User: A loop tyrosine, touched by both antibody chains, marks this site on the beta subunit of a C-deglycosylation enzyme from Burkholderiaceae.

The target is: MFDKYIICENSLRQHVENGETRRYSVGVRLPYYRALGLSMVEQIALTIDGEPVAREHMTLTVADGRFPVAELGSALDARWGFGEIARLEVDGTLPQTGGAHDVQIEQHLRISYLPFTLVGKDRKQLAVV

The starting antibody Fv is: VH: QVQLQESGPGLVKPSETLSLTCTVSGFSDGIHFDHWVRQAPGKGLEWLGVIYDPENYDYNTPFTSRLTISVDTSKNQFSLKLSSVTAADTAVYYCARLEDYVIQHWGQGTLVTVSS VL: EIVLTQSPDFQSVTPKEKVTITCRASQSVGTALHWYQQKPDQSPKLLIKHASTLASGIPSRFSGSGSGTDFTLTINSLEAEDAATYYCQQNNAGPYTFGQGTKLEIK

The predicted pose of the binder on its target:
């Protein structure tokens, strides 16, 4: 079971531009034992402090490139490696909570030989590093 | 070496629930997916469903209302329940394990007869 | 649902002869087509995976070919121990389906 390793510990970061926070990011792993093409990642759902993040506001960076989450289905030549930490970036600011943030993720993987979509889920409390 | 063994009652009354357990011994090197397949006497093989974990499973369409497949990882077991059985459910039931993209390991099978 | 149709349903064969069994899928399964042997009172045994790859421990007289919708299992020099029922199976799409089976008997 790979679900508990999806969210990387100590990986929540804010990105400040001109004194203002415009983006944040978290490190995430694929919940599968082999590399997959990014087009096989049918869905990434992120919830921060109980609030769902719009898919259009998320960008995934893997070794093969940087892709809007909404456009993963067209990333036909890019792969996500086993154990590879991808950066999931969000356009927007973190909610003000005064401490750690509740980070919840769900990934849906299309695995060609399975009759169902494989769902992986993780949830962690992360402080900004 | 992975080995699978079915267990459970060989006789079930009509309208009752058929219940089987598959006990797995040995170690799978990677990811695996556990299946139930049945074979009516003198007939072909019929796939019933697959499970990975309580959130990741699927059932063949005719069985979606009557079939439950469950896992117990602490006992290295998975199970089958088929409710409201009729004589048409009389079959040899196999548990099986998919590894490396294909079902590779089969239990020996157990005959379940549905009869009054 | 993908229907797999095997031919023939039954064949009585002489040892040492070449035997050909076909499997036709109602829609493309790519190479996600596998072959199983089932002897009387035994569980199925994997023979060929991915249309053409011989499973571990299977004699080289068995071979498979095809892709898409038309597949063939060949036994190049039949042995007496090959008397069994043979099934094709697809896992390209759910639900998984099997062919109706081909029974081989020795003359």
């Amino acid at each position: 079971m790979f679900d508990k390793y999806i969210i990387c510990e100590n990986s929540l970061r804010q990105h400040v531009e001109n004194g203002e926070t415009r983006r944040y990011s978290v490190g995430v792993r694929l919940p599968y034992y082999r590399a997959l093409g990014l087009s096989m990642v049918e869905q990434i759902a992120l919830t921060i402090d109980g609030e769902p993040v719009a898919r259009e506001h998320m960008t995934l960076t893997v070794a093969d490139g940087r892709f809007p989450v909404a456009e993963l289905g067209s990333a036909l030549d890019a792969r996500w490696g086993f154990g590879e930490i991808a950066r999931l970036e969000v356009d927007g600011t973190l909610p003000q909570t005064g401490g750690a943030h509740d980070v919840q993720i769900e990934q849906h993987l299309r695995i060609s030989y399975l009759p169902f979509t494989l769902v992986g889920k993780d949830r962690k409390q992360l402080a900004v590093v | 070496q992975v080995q699978l063994q079915e267990s459970g009652p060989g006789l079930v009354k009509p309208s009752e629930t058929l219940s089987l357990t598959c006990t797995v011994s040995g170690f799978s090197d990677g990811i695996h997916f556990d299946h139930w397949v049945r074979q009516a006497p003198g007939k072909g093989l019929e796939w019933l469903g697959v499970i990975y974990d309580p959130e990741n499973y699927d059932y063949n369409t005719p069985f979606t209302s009557r079939l439950t497949i469950s896992v117990d990882t602490s006992k290295n077991q998975f199970s089958l329940k088929l409710s409201s059985v009729t004589a048409a459910d009389t079959a040899v039931y196999y548990c099986a394990r998919l590894e490396d993209y294909v079902i590779q390991h089969w239990g020996q099978g157990t005959l379940v007869t549905v009869s009054s | 649902e993908i229907v797999l149709t095997q031919s023939p349903d039954f064949q009585s064969v002489t040892p040492k002869e070449k035997v050909t069994i076909t499997c036709r899928a109602s829609q493309s399964v790519g190479t996600a087509l596998h072959w199983y042997q089932q002897k009387p009172d035994q569980s199925p045994k994997l023979l060929i995976k991915h249309a053409s790859t011989l499973a571990s421990g299977i004699p080289s007289r068995f071979s498979g070919s095809g892709s898409g919708t038309d597949f063939t299992l060949t036994i190049n020099s039949l042995e007496a121990e090959d008397a069994a029922t043979y099934y094709c199976q697809q896992n390209n799409a759910g639900p998984y389906t099997f062919g109706q089976g081909t029974k081989l008997e020795i003359k």

How do they meet?

Model: All structures and outcomes here are computed predictions, plausible but untested by experiment. Binder residues carry HC or LC for heavy or light chain, numbered sequentially along each; unprefixed residues are the target's.

That tyrosine, Tyr113, touches HC Phe33, HC Leu98 and HC Tyr101, and its backbone hydrogen-bonds to LC Tyr96. HC Val50 lies against Pro115 and Phe116, HC Ile31 meets Tyr32 and Tyr33, and HC Glu55 pairs with Lys121.

User: Does HC Tyr101→Glu sacrifice predicted binding strength?

Model: No, predicted strength improves, and this mutant becomes the incumbent, the design that further substitutions build on. In CDR-H3, the tyrosine hydrogen-bonds to Arg34 and rests against it. Glutamate makes a salt bridge there while still touching Tyr113, and that charge pairing probably explains the gain. Elsewhere, HC Ile31 reaches Phe2, HC Phe33 leaves Tyr113, and HC Asp53 approaches the similarly charged Asp3.

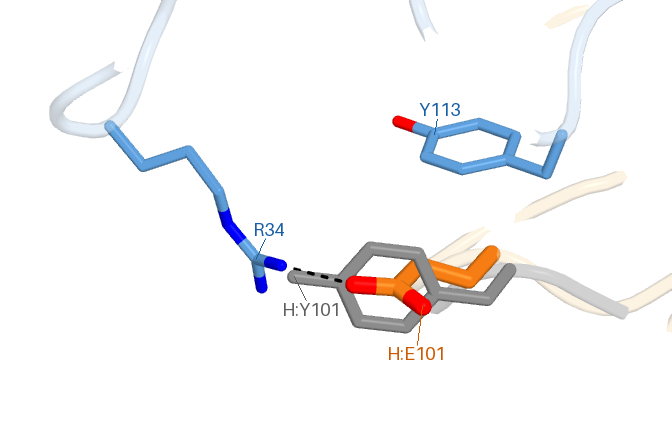
HC Tyr101→Glu beside Arg34 and Tyr113, with the old side chain gray, the new one orange and target residues blue. Here and below, any dashes link polar atoms that lie close in one sampled model; the discussion ignores those that don't recur across predictions.

User: Is HC Glu101→Trp likely to strengthen binding?

Model: No, it is predicted to weaken it greatly. The mutant has no reliable bound arrangement to inspect, but a bulky, neutral indole cannot replace the salt bridge to Arg34.

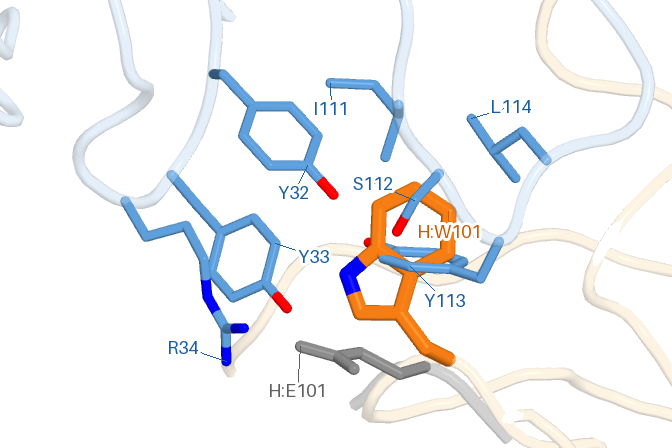
HC Glu101→Trp overlaid on the earlier pose, near Tyr33, Arg34 and Tyr113.

User: Assess whether HC Asp58→Tyr is likely to gain or lose affinity.

Model: Likely neither; predicted affinity holds, and the incumbent stays. This CDR-H2 aspartate touches Phe116. The ring reaches Pro115 as well, without evident benefit.

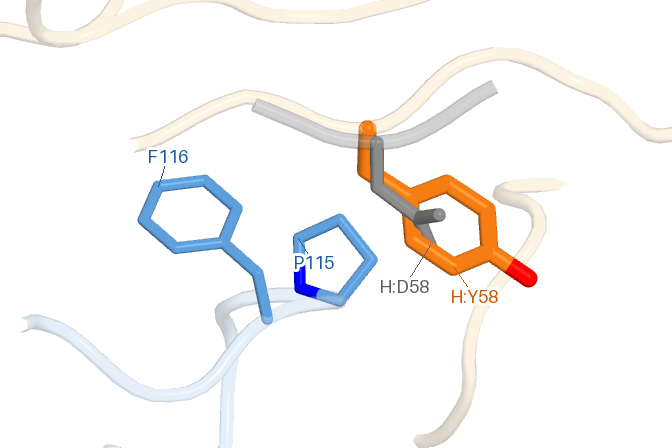
HC Asp58→Tyr beside Pro115 and Phe116.

User: Does HC Glu101→Asp leave modelled affinity intact?

Model: No, modelled affinity drops sharply, and no dependable pose emerges. Aspartate keeps the charge but is one methylene shorter, so reaching Arg34 while touching Tyr113 may require glutamate's length.

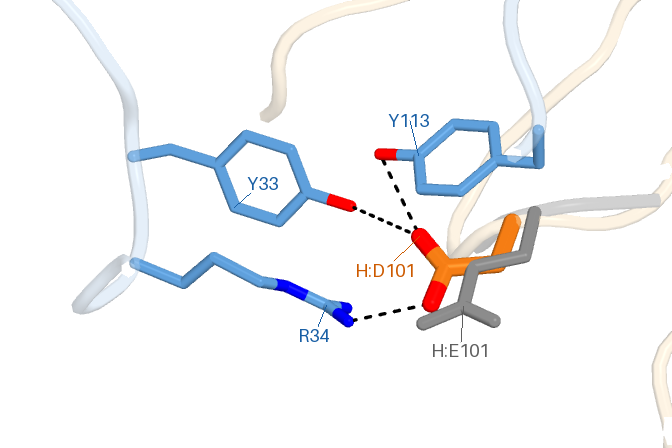
HC Glu101→Asp with Tyr33, Arg34 and Tyr113.

User: Does HC Tyr57→Trp give better predicted affinity than the incumbent has?

Model: No, it is predicted to be about equal, so tyrosine stays. Either ring at this CDR-H2 position only grazes Phe116, and the larger one finds nothing more to hold.

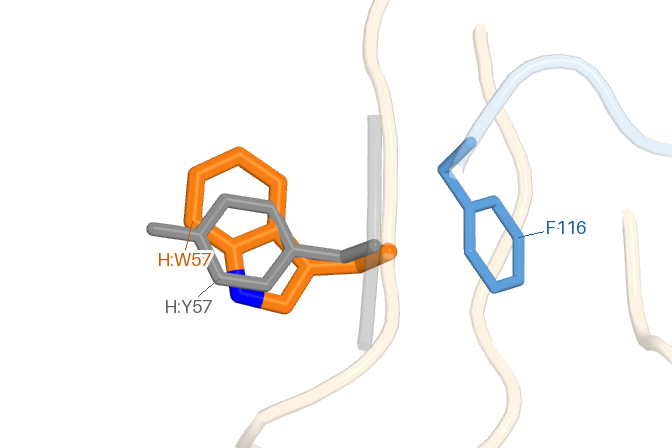
HC Tyr57→Trp near Phe116.

User: Classify the expected effect of HC Asp100→Trp on binding as increased, decreased or unchanged.

Model: Increased, by prediction, making this mutant the incumbent. The CDR-H3 residue trades a salt bridge with Arg34 for packing against Tyr33, and HC Phe33 regains Tyr113. With HC Glu101 already pairing with the arginine, an aromatic surface is plausibly worth more than another acid.

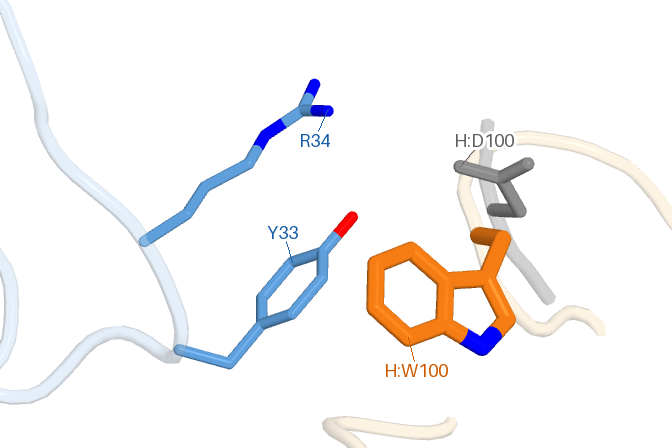
HC Asp100→Trp beside Tyr33 and Arg34.

User: Does LC Gly94→Ala sacrifice computed binding strength?

Model: Yes, computed strength falls steeply. This CDR-L3 glycine only brushes Pro115, and the mutant cannot be placed with confidence, so contacts offer no explanation. The loop may need glycine's small size or backbone freedom.

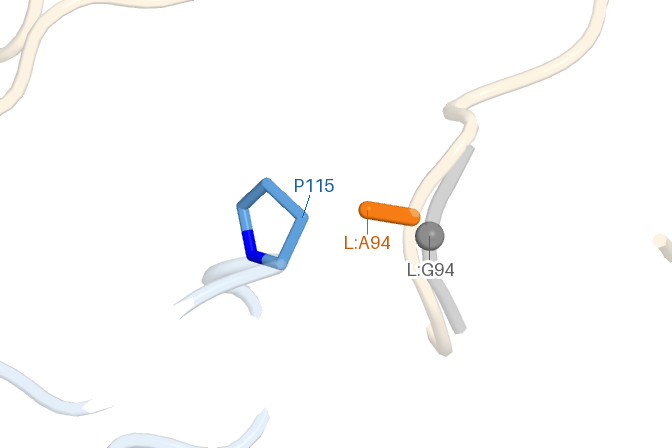
LC Gly94→Ala overlaid on the earlier pose, near Pro115.

User: Is LC Tyr96→Phe likely to strengthen binding?

Model: No, much weaker binding is expected. Removing the hydroxyl costs CDR-L3 its hydrogen bond to the Tyr113 backbone. The ring keeps Pro115 and adds Leu114, but HC Phe33 loses Tyr113, suggesting that the bond helps position this target loop.

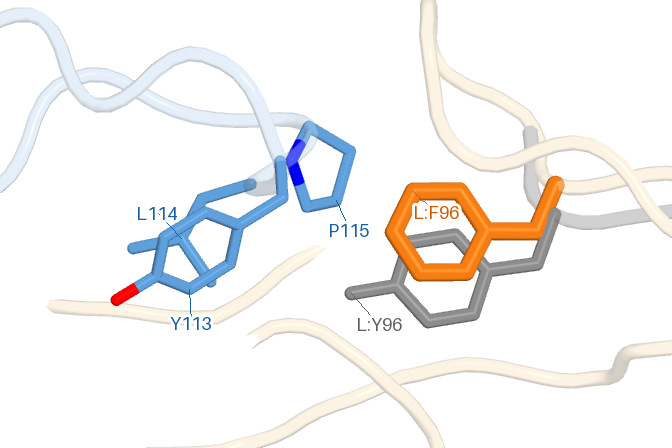
LC Tyr96→Phe with Tyr113, Leu114 and Pro115.

User: Is HC Ile31→Met likely to gain or lose affinity?

Model: A large gain is predicted, and this mutant is the new incumbent. Both CDR-H1 side chains touch Phe2, Tyr32 and Tyr33, so the partners alone do not explain it. Flexible, unbranched methionine may fit more snugly among the rings, and sulfur often interacts well with aromatics.

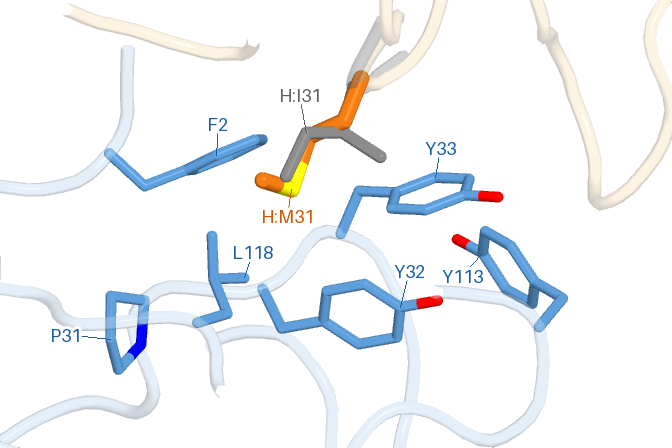
HC Ile31→Met among target residues including Phe2, Tyr32 and Tyr33.

User: Does HC Met31→Phe leave predicted affinity intact?

Model: No, predicted affinity drops heavily. Phenylalanine meets the same aromatic partners, but HC Glu101 no longer packs against Arg34. A rigid ring may fit this cluster awkwardly and disturb the neighbouring interface.

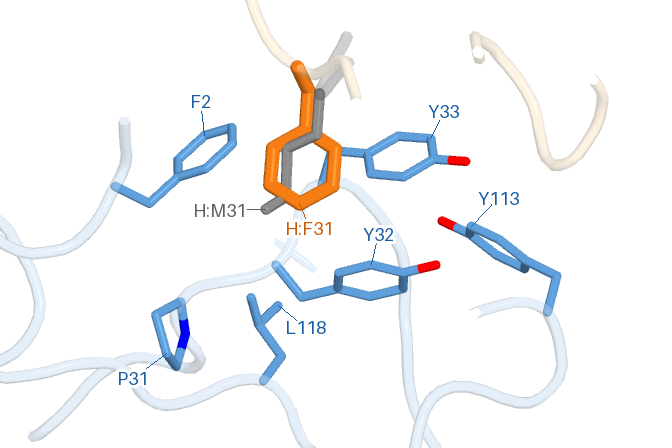
HC Met31→Phe with Phe2, Tyr32, Tyr33 and nearby target residues.

User: Does HC Asn56→Glu improve on the incumbent's modelled affinity?

Model: No, modelled affinity is far poorer. The CDR-H2 asparagine lies against Phe116 and Leu118 and hydrogen-bonds to the Val119 backbone. The mutant's pose is uncertain, but a longer, charged side chain that cannot donate a hydrogen bond probably suits this spot badly.

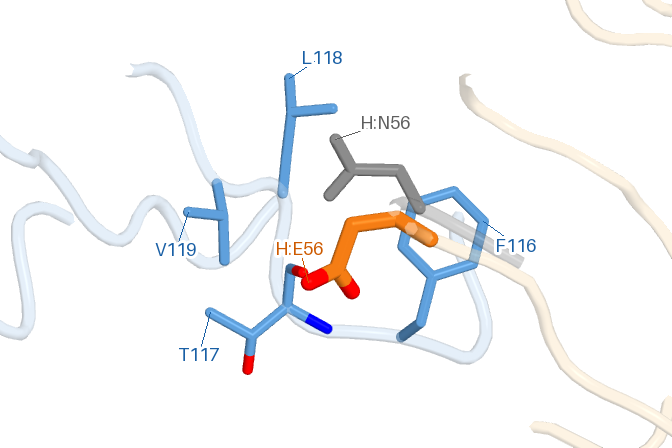
HC Asn56→Glu overlaid on the earlier pose, beside Phe116, Thr117, Leu118 and Val119.

User: How would you classify the predicted effect of HC Met31→Val on binding?

Model: Greatly decreased, in the prediction. Valine keeps Phe2 and Tyr33 but loses Tyr32. Although hydrophobic, it seems too short to span the cluster.

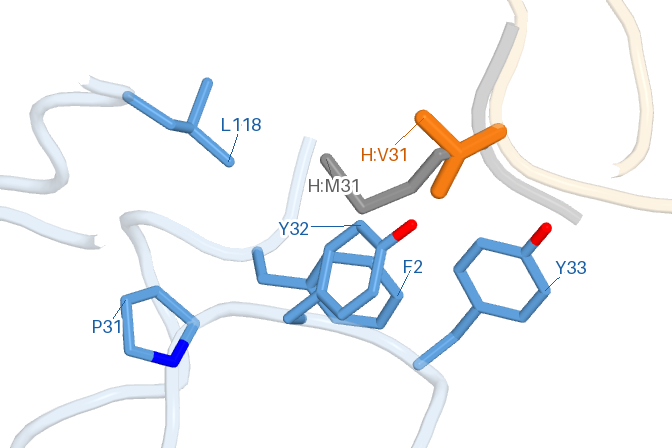
HC Met31→Val near Phe2, Pro31, Tyr32 and Tyr33.

User: Is LC Gly94→Phe expected to sacrifice binding strength?

Model: Yes, a large loss is expected. Where glycine skims Pro115, the ring presses on Tyr113, Leu114 and Pro115. HC Asp53 moves away from Asp3, but HC Asp58 loses its packing with Phe116, as does HC Glu101 with Arg34. Given the alanine result, even a small side chain here may upset how the binder sits.

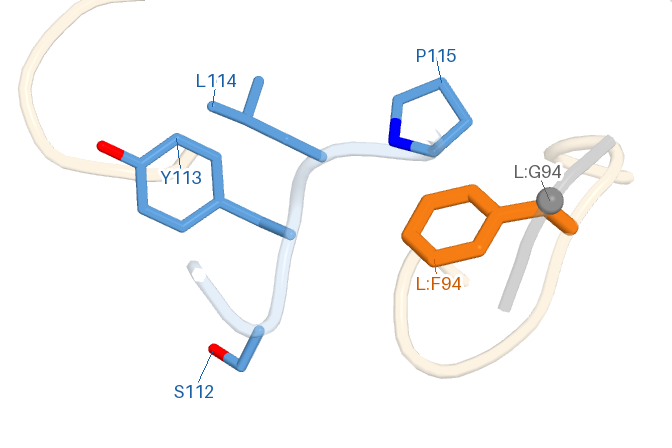
LC Gly94→Phe beside Ser112, Tyr113, Leu114 and Pro115.

User: Is HC Met31→Glu likely to strengthen binding?

Model: No, it is predicted to weaken it severely. Glutamate retains Phe2 and Tyr33 but gives up Tyr32. Its length resembles methionine's, so the likely problem is the cost of burying a charge among aromatic rings.

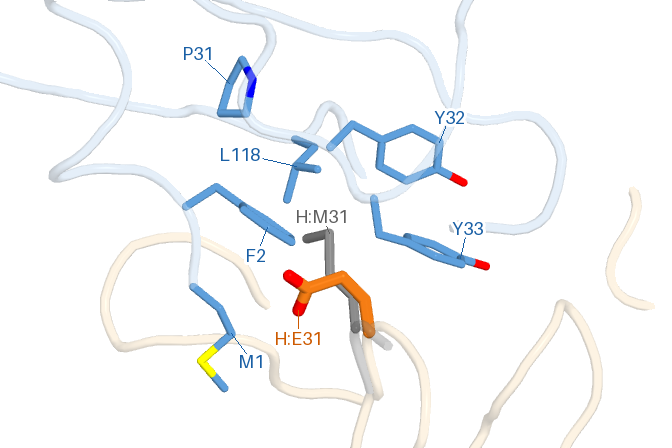
HC Met31→Glu near Met1, Phe2, Tyr32 and Tyr33.

User: Assess whether HC Leu98→Glu is likely to gain or lose affinity.

Model: It is predicted to lose a great deal. The CDR-H3 leucine sits against Tyr113, whereas glutamate hardly reaches Tyr113 or Leu114, and HC Phe33 also lets go of Tyr113. New hydrogen bonds link HC Glu101 to Tyr32, and the backbones of HC Trp100 and HC Glu101 to Tyr33, but they apparently cannot repay the lost hydrophobic packing.

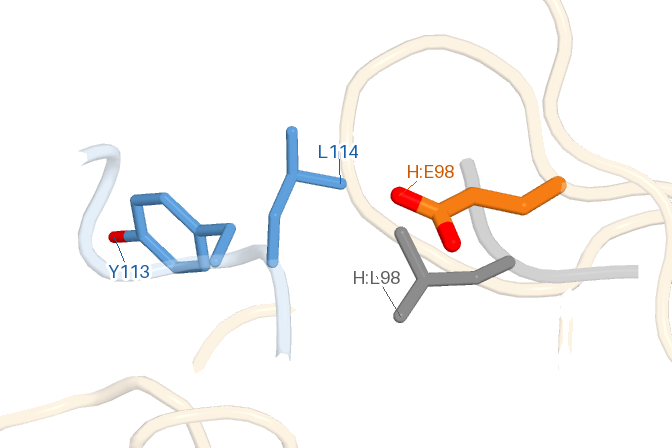
HC Leu98→Glu beside Tyr113 and Leu114.

User: Does LC Asn91→Val leave computed affinity intact?

Model: No, computed affinity falls a long way. The CDR-L3 asparagine rests on Tyr113, while valine only skirts it and Ser112. LC Tyr96 gains packing and a backbone hydrogen bond at Leu114, and the HC Trp100 backbone bonds to Tyr33, but HC Glu101 loses its packing against Arg34. Poorer support for Tyr113 may outweigh the additions.

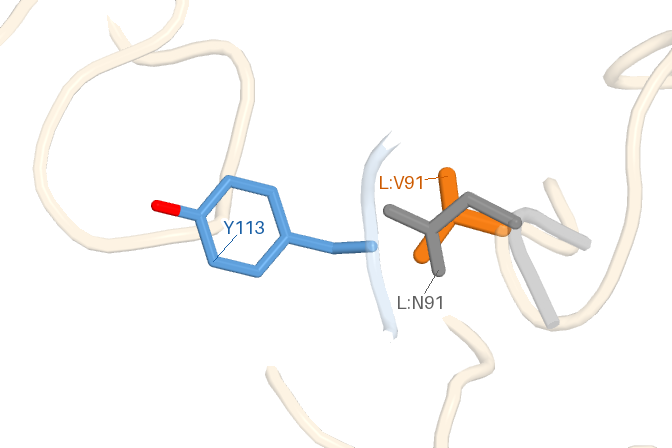
LC Asn91→Val next to Tyr113.

User: Does HC Tyr57→Asn give better expected affinity than the incumbent has?

Model: No, expected affinity is much poorer, with no trustworthy pose. The tyrosine's faint contact with Phe116 does not account for that. Since tryptophan is tolerated, a large ring here may support the shape of CDR-H2.

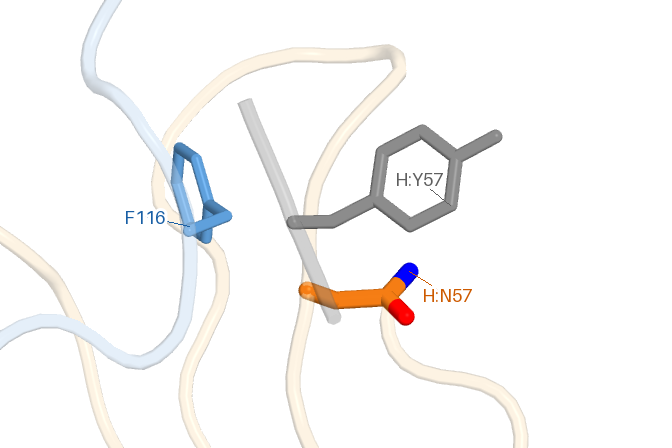
HC Tyr57→Asn near Phe116.

User: Which design ranks highest overall, and what does this target want from a binder?

Model: The incumbent carrying HC Tyr101→Glu, HC Asp100→Trp and HC Ile31→Met, which is predicted to bind far better than the starting design.

Its sequence is: VH: QVQLQESGPGLVKPSETLSLTCTVSGFSDGMHFDHWVRQAPGKGLEWLGVIYDPENYDYNTPFTSRLTISVDTSKNQFSLKLSSVTAADTAVYYCARLEWEVIQHWGQGTLVTVSS VL: EIVLTQSPDFQSVTPKEKVTITCRASQSVGTALHWYQQKPDQSPKLLIKHASTLASGIPSRFSGSGSGTDFTLTINSLEAEDAATYYCQQNNAGPYTFGQGTKLEIK

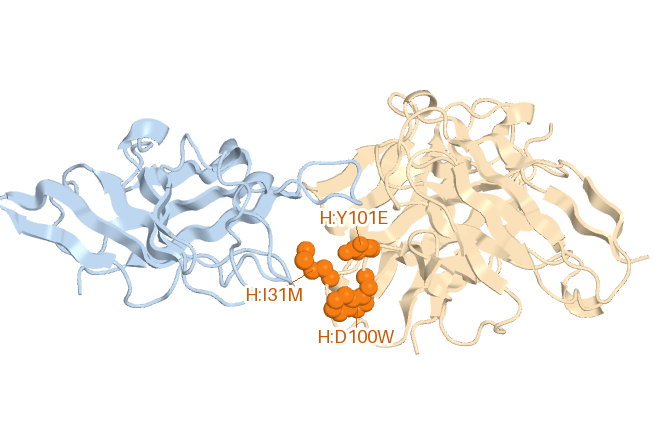
The whole final complex, with the target pale blue, the binder pale orange and side chains that differ from the start as orange spheres.

The predictions favor a flexible, hydrophobic methionine at HC 31 among Phe2, Tyr32 and Tyr33, a tryptophan at HC 100 against Tyr33 and Arg34, and an acid with glutamate's reach at HC 101 to pair with Arg34. Around Tyr113, they favor packing from HC Phe33, HC Leu98 and LC Asn91. They also favor keeping the hydrogen bonds that the LC Tyr96 hydroxyl and HC Asn56 amide make to the target's backbone.

LC 94 does best as glycine and HC 57 as a large aromatic, although both make little contact, while HC 58 accepts aspartate or tyrosine. The predictions disfavor acids at HC 31, HC 56 and HC 98, a rigid ring or short branch at HC 31, and aspartate or tryptophan at HC 101. Extra contacts appear to help little when they come at the expense of the fit around Tyr113 and Arg34.